The binder covered a surface of a putative pre-16S rRNA nuclease that ran from a partly hydrophobic loop, along a short strand, to a helical patch of charged and nonpolar side chains.

Target sequence: MRPRPCSILSLDVGRRRIGLAGCDALGISVTPLAALRRGRFDADLVVLQAHCCERSVQGLVVGLPLDAAGQPTAQAEHCQRYGLRLAAALDLPLAWVNEHSSTWAAGEQFGLKGDRSGRLDSAAAALLLEQWLAEGPELKPAQQTASRSGAGAGDGGS

The starting design was an 84-residue minibinder with two helices: HPMTPEEELRELLRSLRVYVESTEQFLKDFRAELAAAEALGASPGEIAEGEAEIAAINEKAPETLERYAEYLRELIADYERKRQ

Structure prediction before any mutation:
């Protein structure tokens, strides 16, 4: 199902860099952004928050690298933890886009030798966002992935 | 609160300019980085992967530009309908 267009920040989370891309609020095009060289989470969050404020970001799209059998890799588990932590810190919903190994594996190799700015990583993030614009899935609140307490439900008075 | 037609057109044109300018600059820089990587001894497979990514971006550009054109045609049609 095609999602409703909105401003999205997409992330291709790697060990040393995060590839970044954004889309416009009309959902027409995707723009690769300067990759983020990873440091402490608090410092990285400042940079990512700045992108979100500048572009009025309404949600996150995060890539999940899968193996040839379609199963999460150890790196996918890292991406899941990072994405959930980030979405909670930014108070934004997120969606996961499956990232098959061919694009991801080659991007890691190139990034070590000639891609000092992370352009291949950000091109991969742009492809993830294009996939999301075409076919979803729906954005979901990050804290809803675990069991919910019932405390946030209704109000009881109206 | 939905955008006014003027706001929507302004956003469309701003988005188009950003897309064209950023894509052209990204491709120029990427080609320069691939050339540097080849000079530093990157393998033919590494270069081919970068070239494939550049080709994918180039192949997508006409589709993206047509999306802008289609969006604009719909805005014009809506405006003209209201003026009748």
């Amino acid at each position: 199902m095609r999602p409703r267009p909105c401003s999205i920040l997409s992330l291709d989370v790697g060990r040393r860099r995060i590839g970044l891309a954004g889309c416009d609020a009309l959902g027409i095009s995707v723009t690769p952004l300067a990759a983020l060289r990873r440091g402490r989470f608090d410092a990285d969050l400042v940079v990512l928050q700045a992108h979100c404020c500048e572009r009025s970001v309404q949600g996150l799209v995060v890539g999940l690298p899968l193996d040839a059998a379609g199963q999460p890799t150890a790196q996918a588990e890292h991406c899941q933890r990072y994405g959930l932590r980030l979405a909670a810190a930014l108070d934004l919903p997120l969606a996961w886009v499956n990232e098959h190994s061919s694009t991801w594996a080659a991007g890691e190799q190139f990034g070590l030798k000639g891609d000092r700015s992370g352009r291949l990583d950000s091109a991969a993030a742009a492809l993830l966002l294009e996939q999301w614009l075409a076919e979803g899935p729906e954005l979901k609140p990050a804290q809803q992935t675990a069991s919910r307490s019932g405390a946030g439900a209704g109000d009881g008075g109206s | 609160h939905p955008m006014t037609p003027e706001e929507e057109l302004r956003e469309l044109l701003r988005s188009l300019r950003v897309y064209v300018e950023s894509t052209e600059q990204f491709l120029k820089d990427f080609r320069a980085e691939l050339a540097a990587a080849e000079a530093l001894g990157a393998s033919p497979g590494e270069i081919a992967e970068g070239e494939a990514e550049i080709a994918a971006i180039n192949e997508k550009a006409p589709e993206t530009l047509e999306r802008y054109a289609e969006y604009l045609r719909e805005l014009i049609a809506d405006y003209e309908r209201k003026r009748q």

All structures were predicted, and every verdict on binding was computed from them rather than measured.

At the start, binder M3, E11, L12 and Y71 gathered around target L26, while binder Y19, T64 and Y68 met target S29. Further along helix 1, binder F26, D29, F30 and E33 surrounded target R119. Each design was compared with the baseline, the best design up to that point. Replacements always refer to the binder.

## Design 1: F26V/E49R

Binder F26 had rested against target P32 and R119, and E49 had grazed target A106. The predicted effect of F26V/E49R on binding was neutral, and the baseline stood. The binder shifted: V26 met target P32 and L33, R49 brushed target F110, and binder K60 formed a salt bridge with target E130. These contacts may have offset the loss of the aromatic ring.

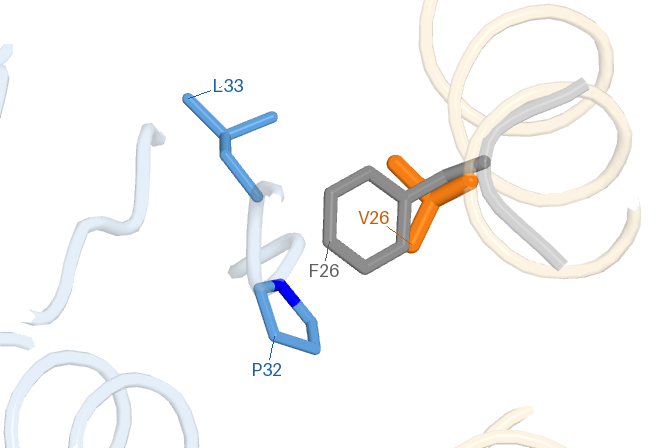
F26V near target P32 and L33, with the old binder overlaid on the new pose (old side chain gray, new one orange, target residues blue). Each close-up shows one of several predicted models, with close polar atoms joined by dashes; a bond that most other predictions lack is treated as absent in the text.

## Design 2: F26E/E53L

Binder F26 had lain against target P32 and R119, and E53 against target L120 and A123. In this model, F26E/E53L appeared to leave the binder worse at binding the target. E26 only skimmed target P32, and L53 retained just target L120. A carboxylate probably suited the nonpolar proline ring less well than phenylalanine or valine, although E53L may have contributed.

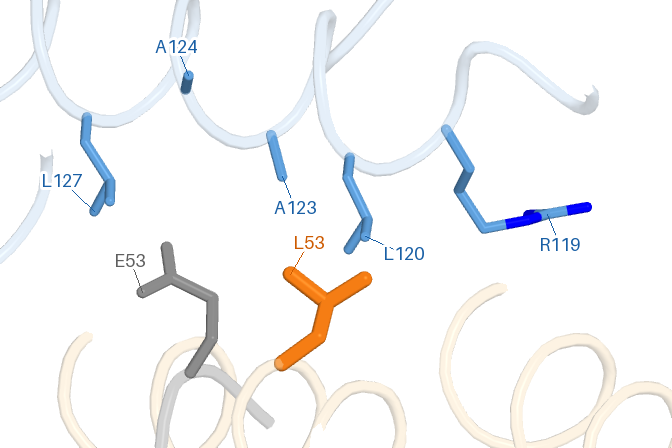
E53L among target R119, L120, A123 and L127.

## Design 3: Y19L/L34M

Binder Y19 had leaned on target S29, whereas L34 had no consistent partner. The Y19L/L34M variant was dropped, as it was predicted to bind far worse. The binder could no longer be placed reliably. Loss of the tyrosine was the likelier cause, since only that position had been in steady contact.

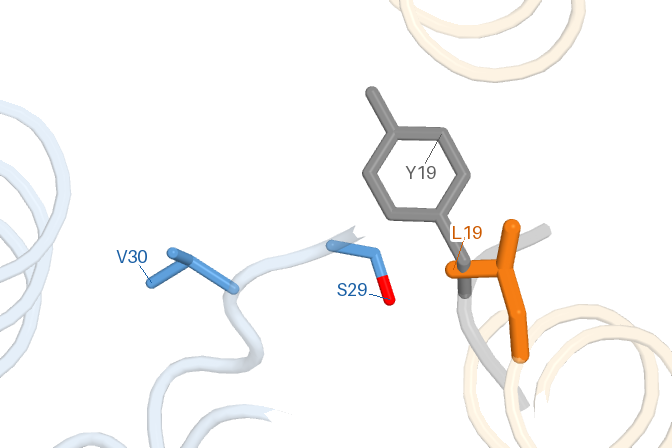
Y19L beside target S29 and V30.

## Design 4: E46W/E49W/Y68N/Y71I

Binder E46 had touched target K113, and E49 had grazed target A106. Y68 had covered target I28 and S29, hydrogen bonding to the serine, and Y71 had covered target L26 and I28. The computed effect of these replacements on binding was strongly detrimental. No dependable pose emerged. Removing two aromatic rings from the target loop was a plausible cause, but the bulky tryptophans could also have interfered.

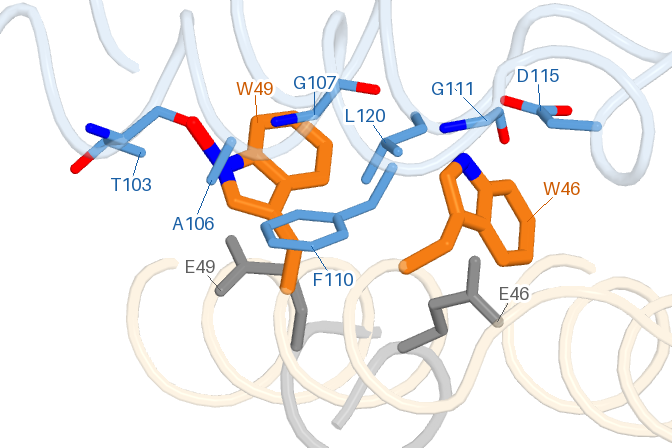
E46W/E49W near target A106, F110, D115 and L120.

## Design 5: V18E/G50L

Neither binder V18 nor G50 had made steady contact with the target. In this model, V18E/G50L appeared to leave the binder better at binding, and it became the baseline. E18 formed a salt bridge with target R55, and binder K60 gained one with target E130, while L50 found no partner. The added charge pairing probably helped, although leucine in place of glycine may also have steadied helix 2.

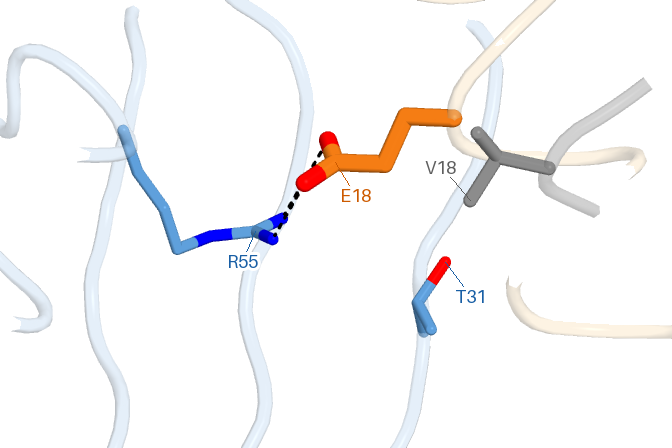
V18E beside target T31 and R55.

## Design 6: S22P/A42K

Binder S22 had lightly touched target T31, and A42, in the loop between the helices, had no regular contact. The S22P/A42K variant was discarded, with far worse predicted binding. Neither new residue engaged the target, and the pose moved. Binder E11 lost its hydrogen bond to the backbone of target A25, E18 its bridge to target R55, and F26 its contact with target P32. Proline, which lacks a backbone amide hydrogen, probably distorted helix 1.

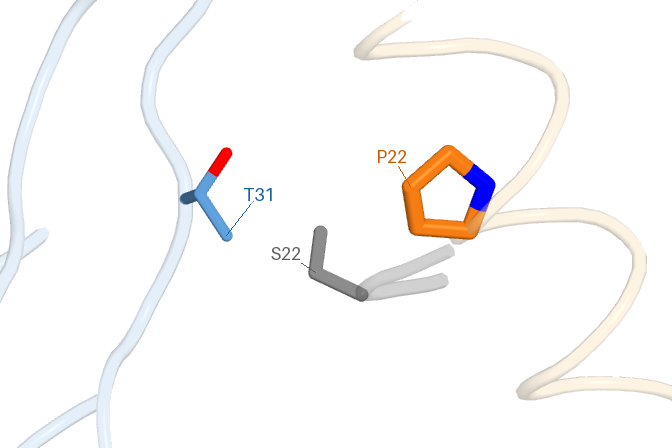
S22P beside target T31.

## Design 7: E11D/K60R/R67M/Y68R

Binder E11 and R67 had hydrogen bonded to the target backbone at A25 and I28, respectively. K60 had paired with target E130, and Y68 had held target I28 and S29. The predicted effect of the four replacements on binding was severely detrimental. The binder had no credible placement, perhaps because several hydrogen bonds to the target loop were disturbed together.

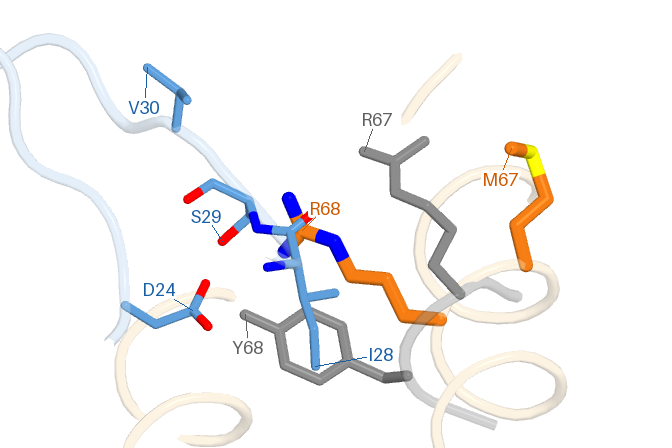
Y68R and R67M near target D24, I28, S29 and V30, with the variant overlaid on the earlier pose.

## Design 8: Y19N/E33Y

Binder Y19 had contacted target S29, and E33 had formed a salt bridge with target R119. In this model, Y19N/E33Y appeared to leave the binder much worse at binding. Its position became uncertain. Asparagine offered less packing surface and tyrosine no negative charge, so two separate parts of the interface may have suffered.

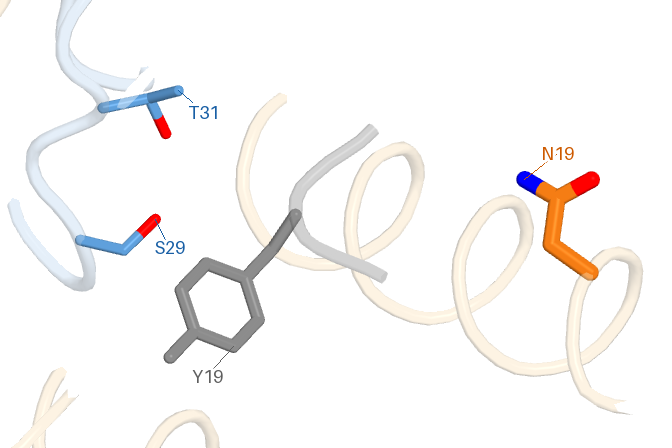
Y19N near target S29 and T31, superposed on the earlier pose.

## Design 9: E8I/S15Y/R67L/Y71M

Binder E8 had brushed target L26, and Y71 had lain across target L26 and I28. S15 had hydrogen bonded to target D24, and R67 to the backbone of target I28. This variant was dropped, since its computed binding was far poorer. No trustworthy pose remained. Tyrosine may have been too large for the serine's place, and leucine could not supply the arginine's hydrogen bond.

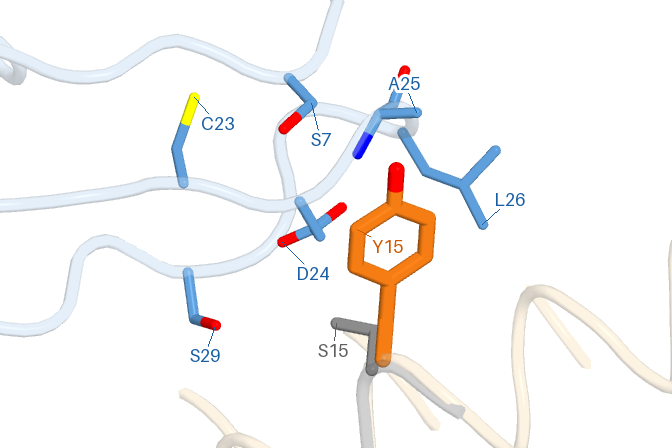
S15Y near target D24, A25, L26 and S29, superposed on the earlier pose.

## Design 10: Y19F/E33Q/E46Q/E53L

Binder Y19 had met target S29 and E33 had paired with target R119, while E46 and E53 lacked steady contacts in this baseline. The modelled effect of these replacements on binding was strongly detrimental. F19 still touched target S29, Q46 reached target F110, and L53 grazed target T103 and L120. Q33 only skimmed target L112, R116 and R119. The lost salt bridge or the missing tyrosine hydroxyl may have mattered, but neither was tested alone.

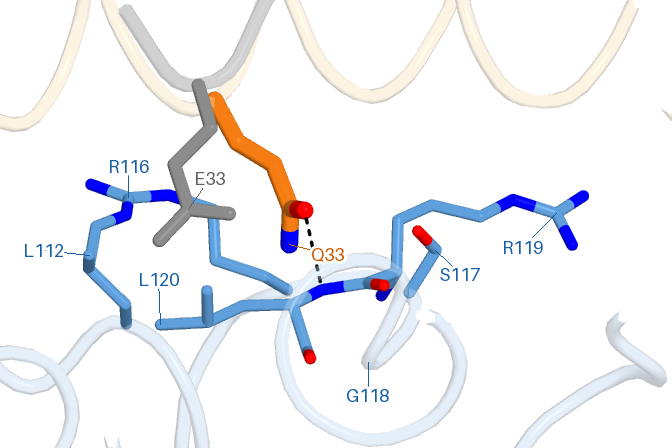
E33Q near target L112, R116 and R119, with the old binder overlaid on the new pose.

## Design 11: E11R/Y68R

Binder E11 had contacted target A25 and L26, close to the like charge of target D24, and Y68 had held target I28 and S29. In this model, E11R/Y68R appeared to leave the binder far worse at binding. No reliable arrangement was found. Any attraction between arginine and target D24 apparently failed to replace the original packing and hydrogen bonds.

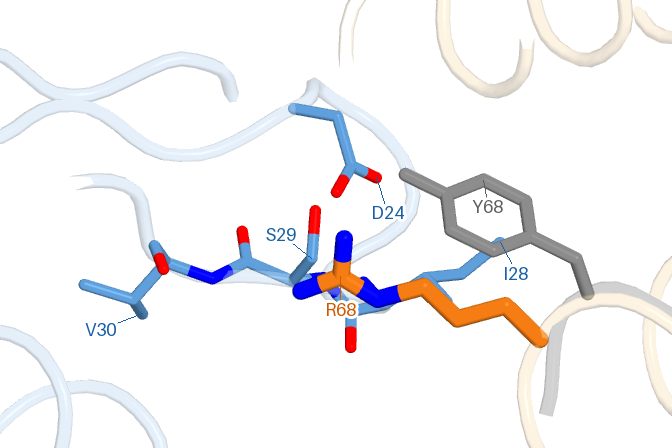
Y68R near target D24, I28 and S29, superposed on the earlier pose.

## Design 12: E33L/R67V

Binder E33 had paired with target R119, and R67 had bonded to the backbone of target I28. The E33L/R67V variant was rejected, being expected to bind much more weakly. The prediction did not settle on a pose, plausibly because neither aliphatic side chain could reproduce those polar interactions.

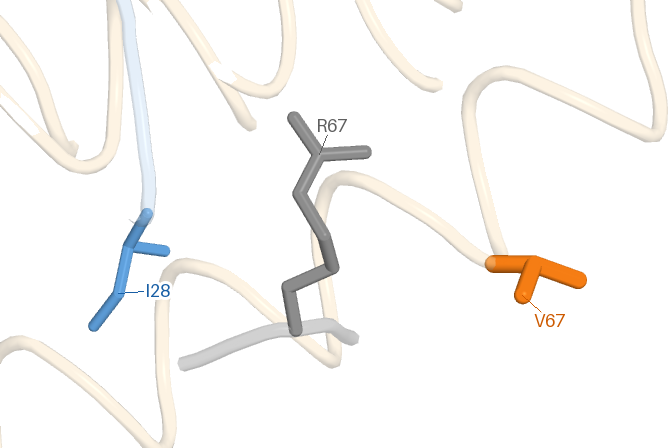
R67V beside target I28, superposed on the earlier pose.

## Design 13: T23I/E33D/A42K/E49K

Binder T23 and A42 had no steady partners, E33 had bridged to target R119, and E49 had grazed target L112 and L120. The predicted effect of these replacements on binding was favorable, and all four entered the baseline. D33 kept the salt bridge despite lying near target D115, K49 lay against target L120, and I23 and K42 made no lasting contact.

Elsewhere, binder S22 gained a hydrogen bond to the backbone of target P32, E18 met target T31, and R14 approached the like charge of target R55. Binder S15 lost its hydrogen bond to target D24, and K60 its bridge to target E130. Closer seating along the strand may have outweighed these losses, but no single replacement could be credited.

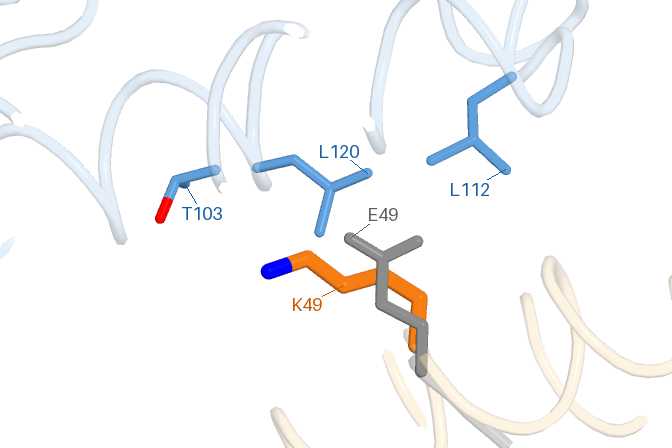
E49K near target T103, L112 and L120, with the old binder overlaid on the new pose.

## Design 14: R14E/K60M

Binder R14 had sat near target R55, and K60 had only just reached target E130. In this model, R14E/K60M appeared to leave the binder far worse at binding. E14 found no steady partner, while M60 nestled against target V30, L127 and E130. Binder F30, L50 and R67 gained contacts with target A123, L120 and E130, respectively. However, binder M3 left target L26, and E11 lost its bond to target A25. The hold on the loop may have mattered more than the new contacts.

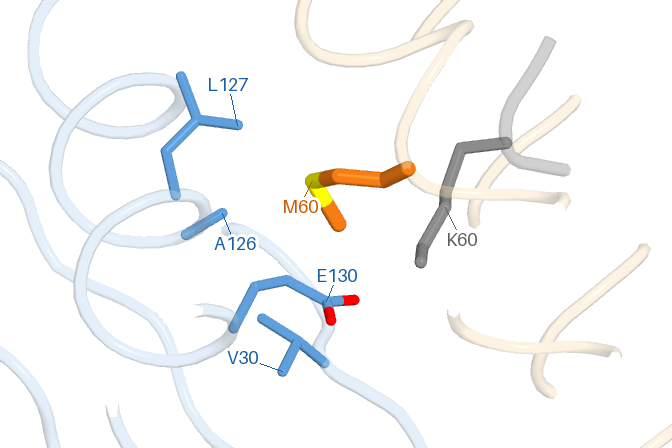
K60M among target V30, A126, L127 and E130.

## Design 15: R14L/Y19H/D29I/D33R

Binder R14 had neighbored target R55, Y19 had spanned target S29, V30 and T31, and D29 and D33 had both paired with target R119. This variant was dropped, with much weaker predicted binding. Its placement was unresolved. Removing both acids and adding a positive charge near target R119 was probably costly, as the smaller ring at position 19 may also have been.

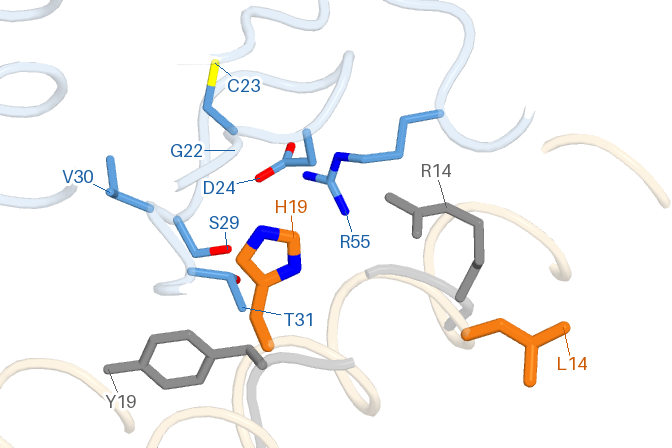
Y19H and R14L near target D24, S29, V30, T31 and R55, superposed on the earlier pose.

## Design 16: Y19F/S22P

Binder Y19 had lain along target S29 to T31, and S22 had hydrogen bonded to the backbone of target P32. The computed effect of Y19F/S22P on binding was strongly detrimental. No convincing pose was obtained. Proline removed the serine hydroxyl and probably disturbed the helix, although Y19F could have shared responsibility.

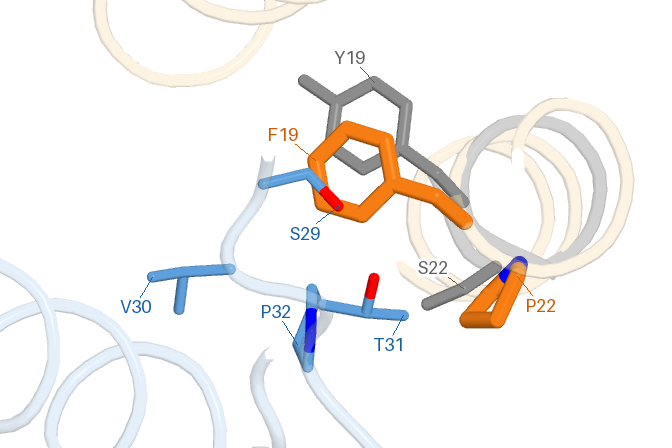
Y19F/S22P along target S29, V30, T31 and P32, superposed on the earlier pose.

## The final design and the target's preferences

Design 13 was the best overall. It carried V18E/T23I/E33D/A42K/E49K/G50L, had a confidently modelled interface, and was predicted to bind far better than the start.

Final sequence: HPMTPEEELRELLRSLREYVESIEQFLKDFRADLAAAEALGKSPGEIAKLEAEIAAINEKAPETLERYAEYLRELIADYERKRQ

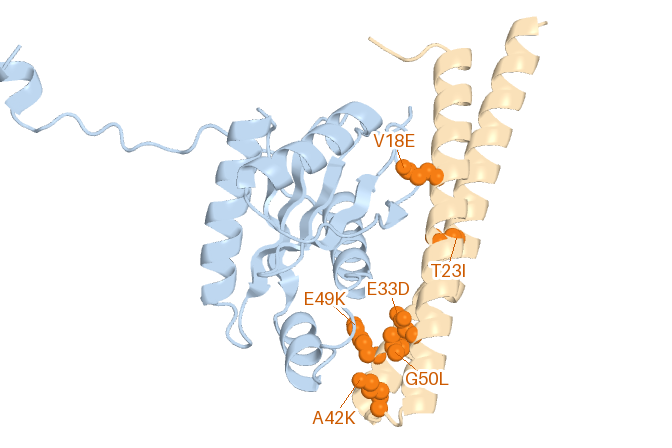
The final complex, with the target pale blue, the binder pale orange and side chains that differ from the start as orange spheres.

The predictions favored a binder that enclosed the target loop from D24 to S29. Nonpolar binder M3 and L12 and tyrosines at 19, 68 and 71 supplied packing, while binder E11 and R67 hydrogen bonded to the loop's backbone. Along the target strand, the favored arrangement had a small hydrogen bond donor at binder position 22 and a nonpolar side chain at 26. Acids at binder positions 18, 29 and 33 complemented target R55 and R119, with either glutamate or aspartate serving at 33, and binder F30, K49 and E53 covered target L120.

The predictions disfavored designs that put proline at binder position 22, placed an acid at 26, removed the acid at 33, or replaced Y19, R67 or Y68. Extra hydrophobic contact elsewhere did not appear to compensate for a looser hold on the target loop. Because every design combined replacements, these preferences for individual positions remained inferences.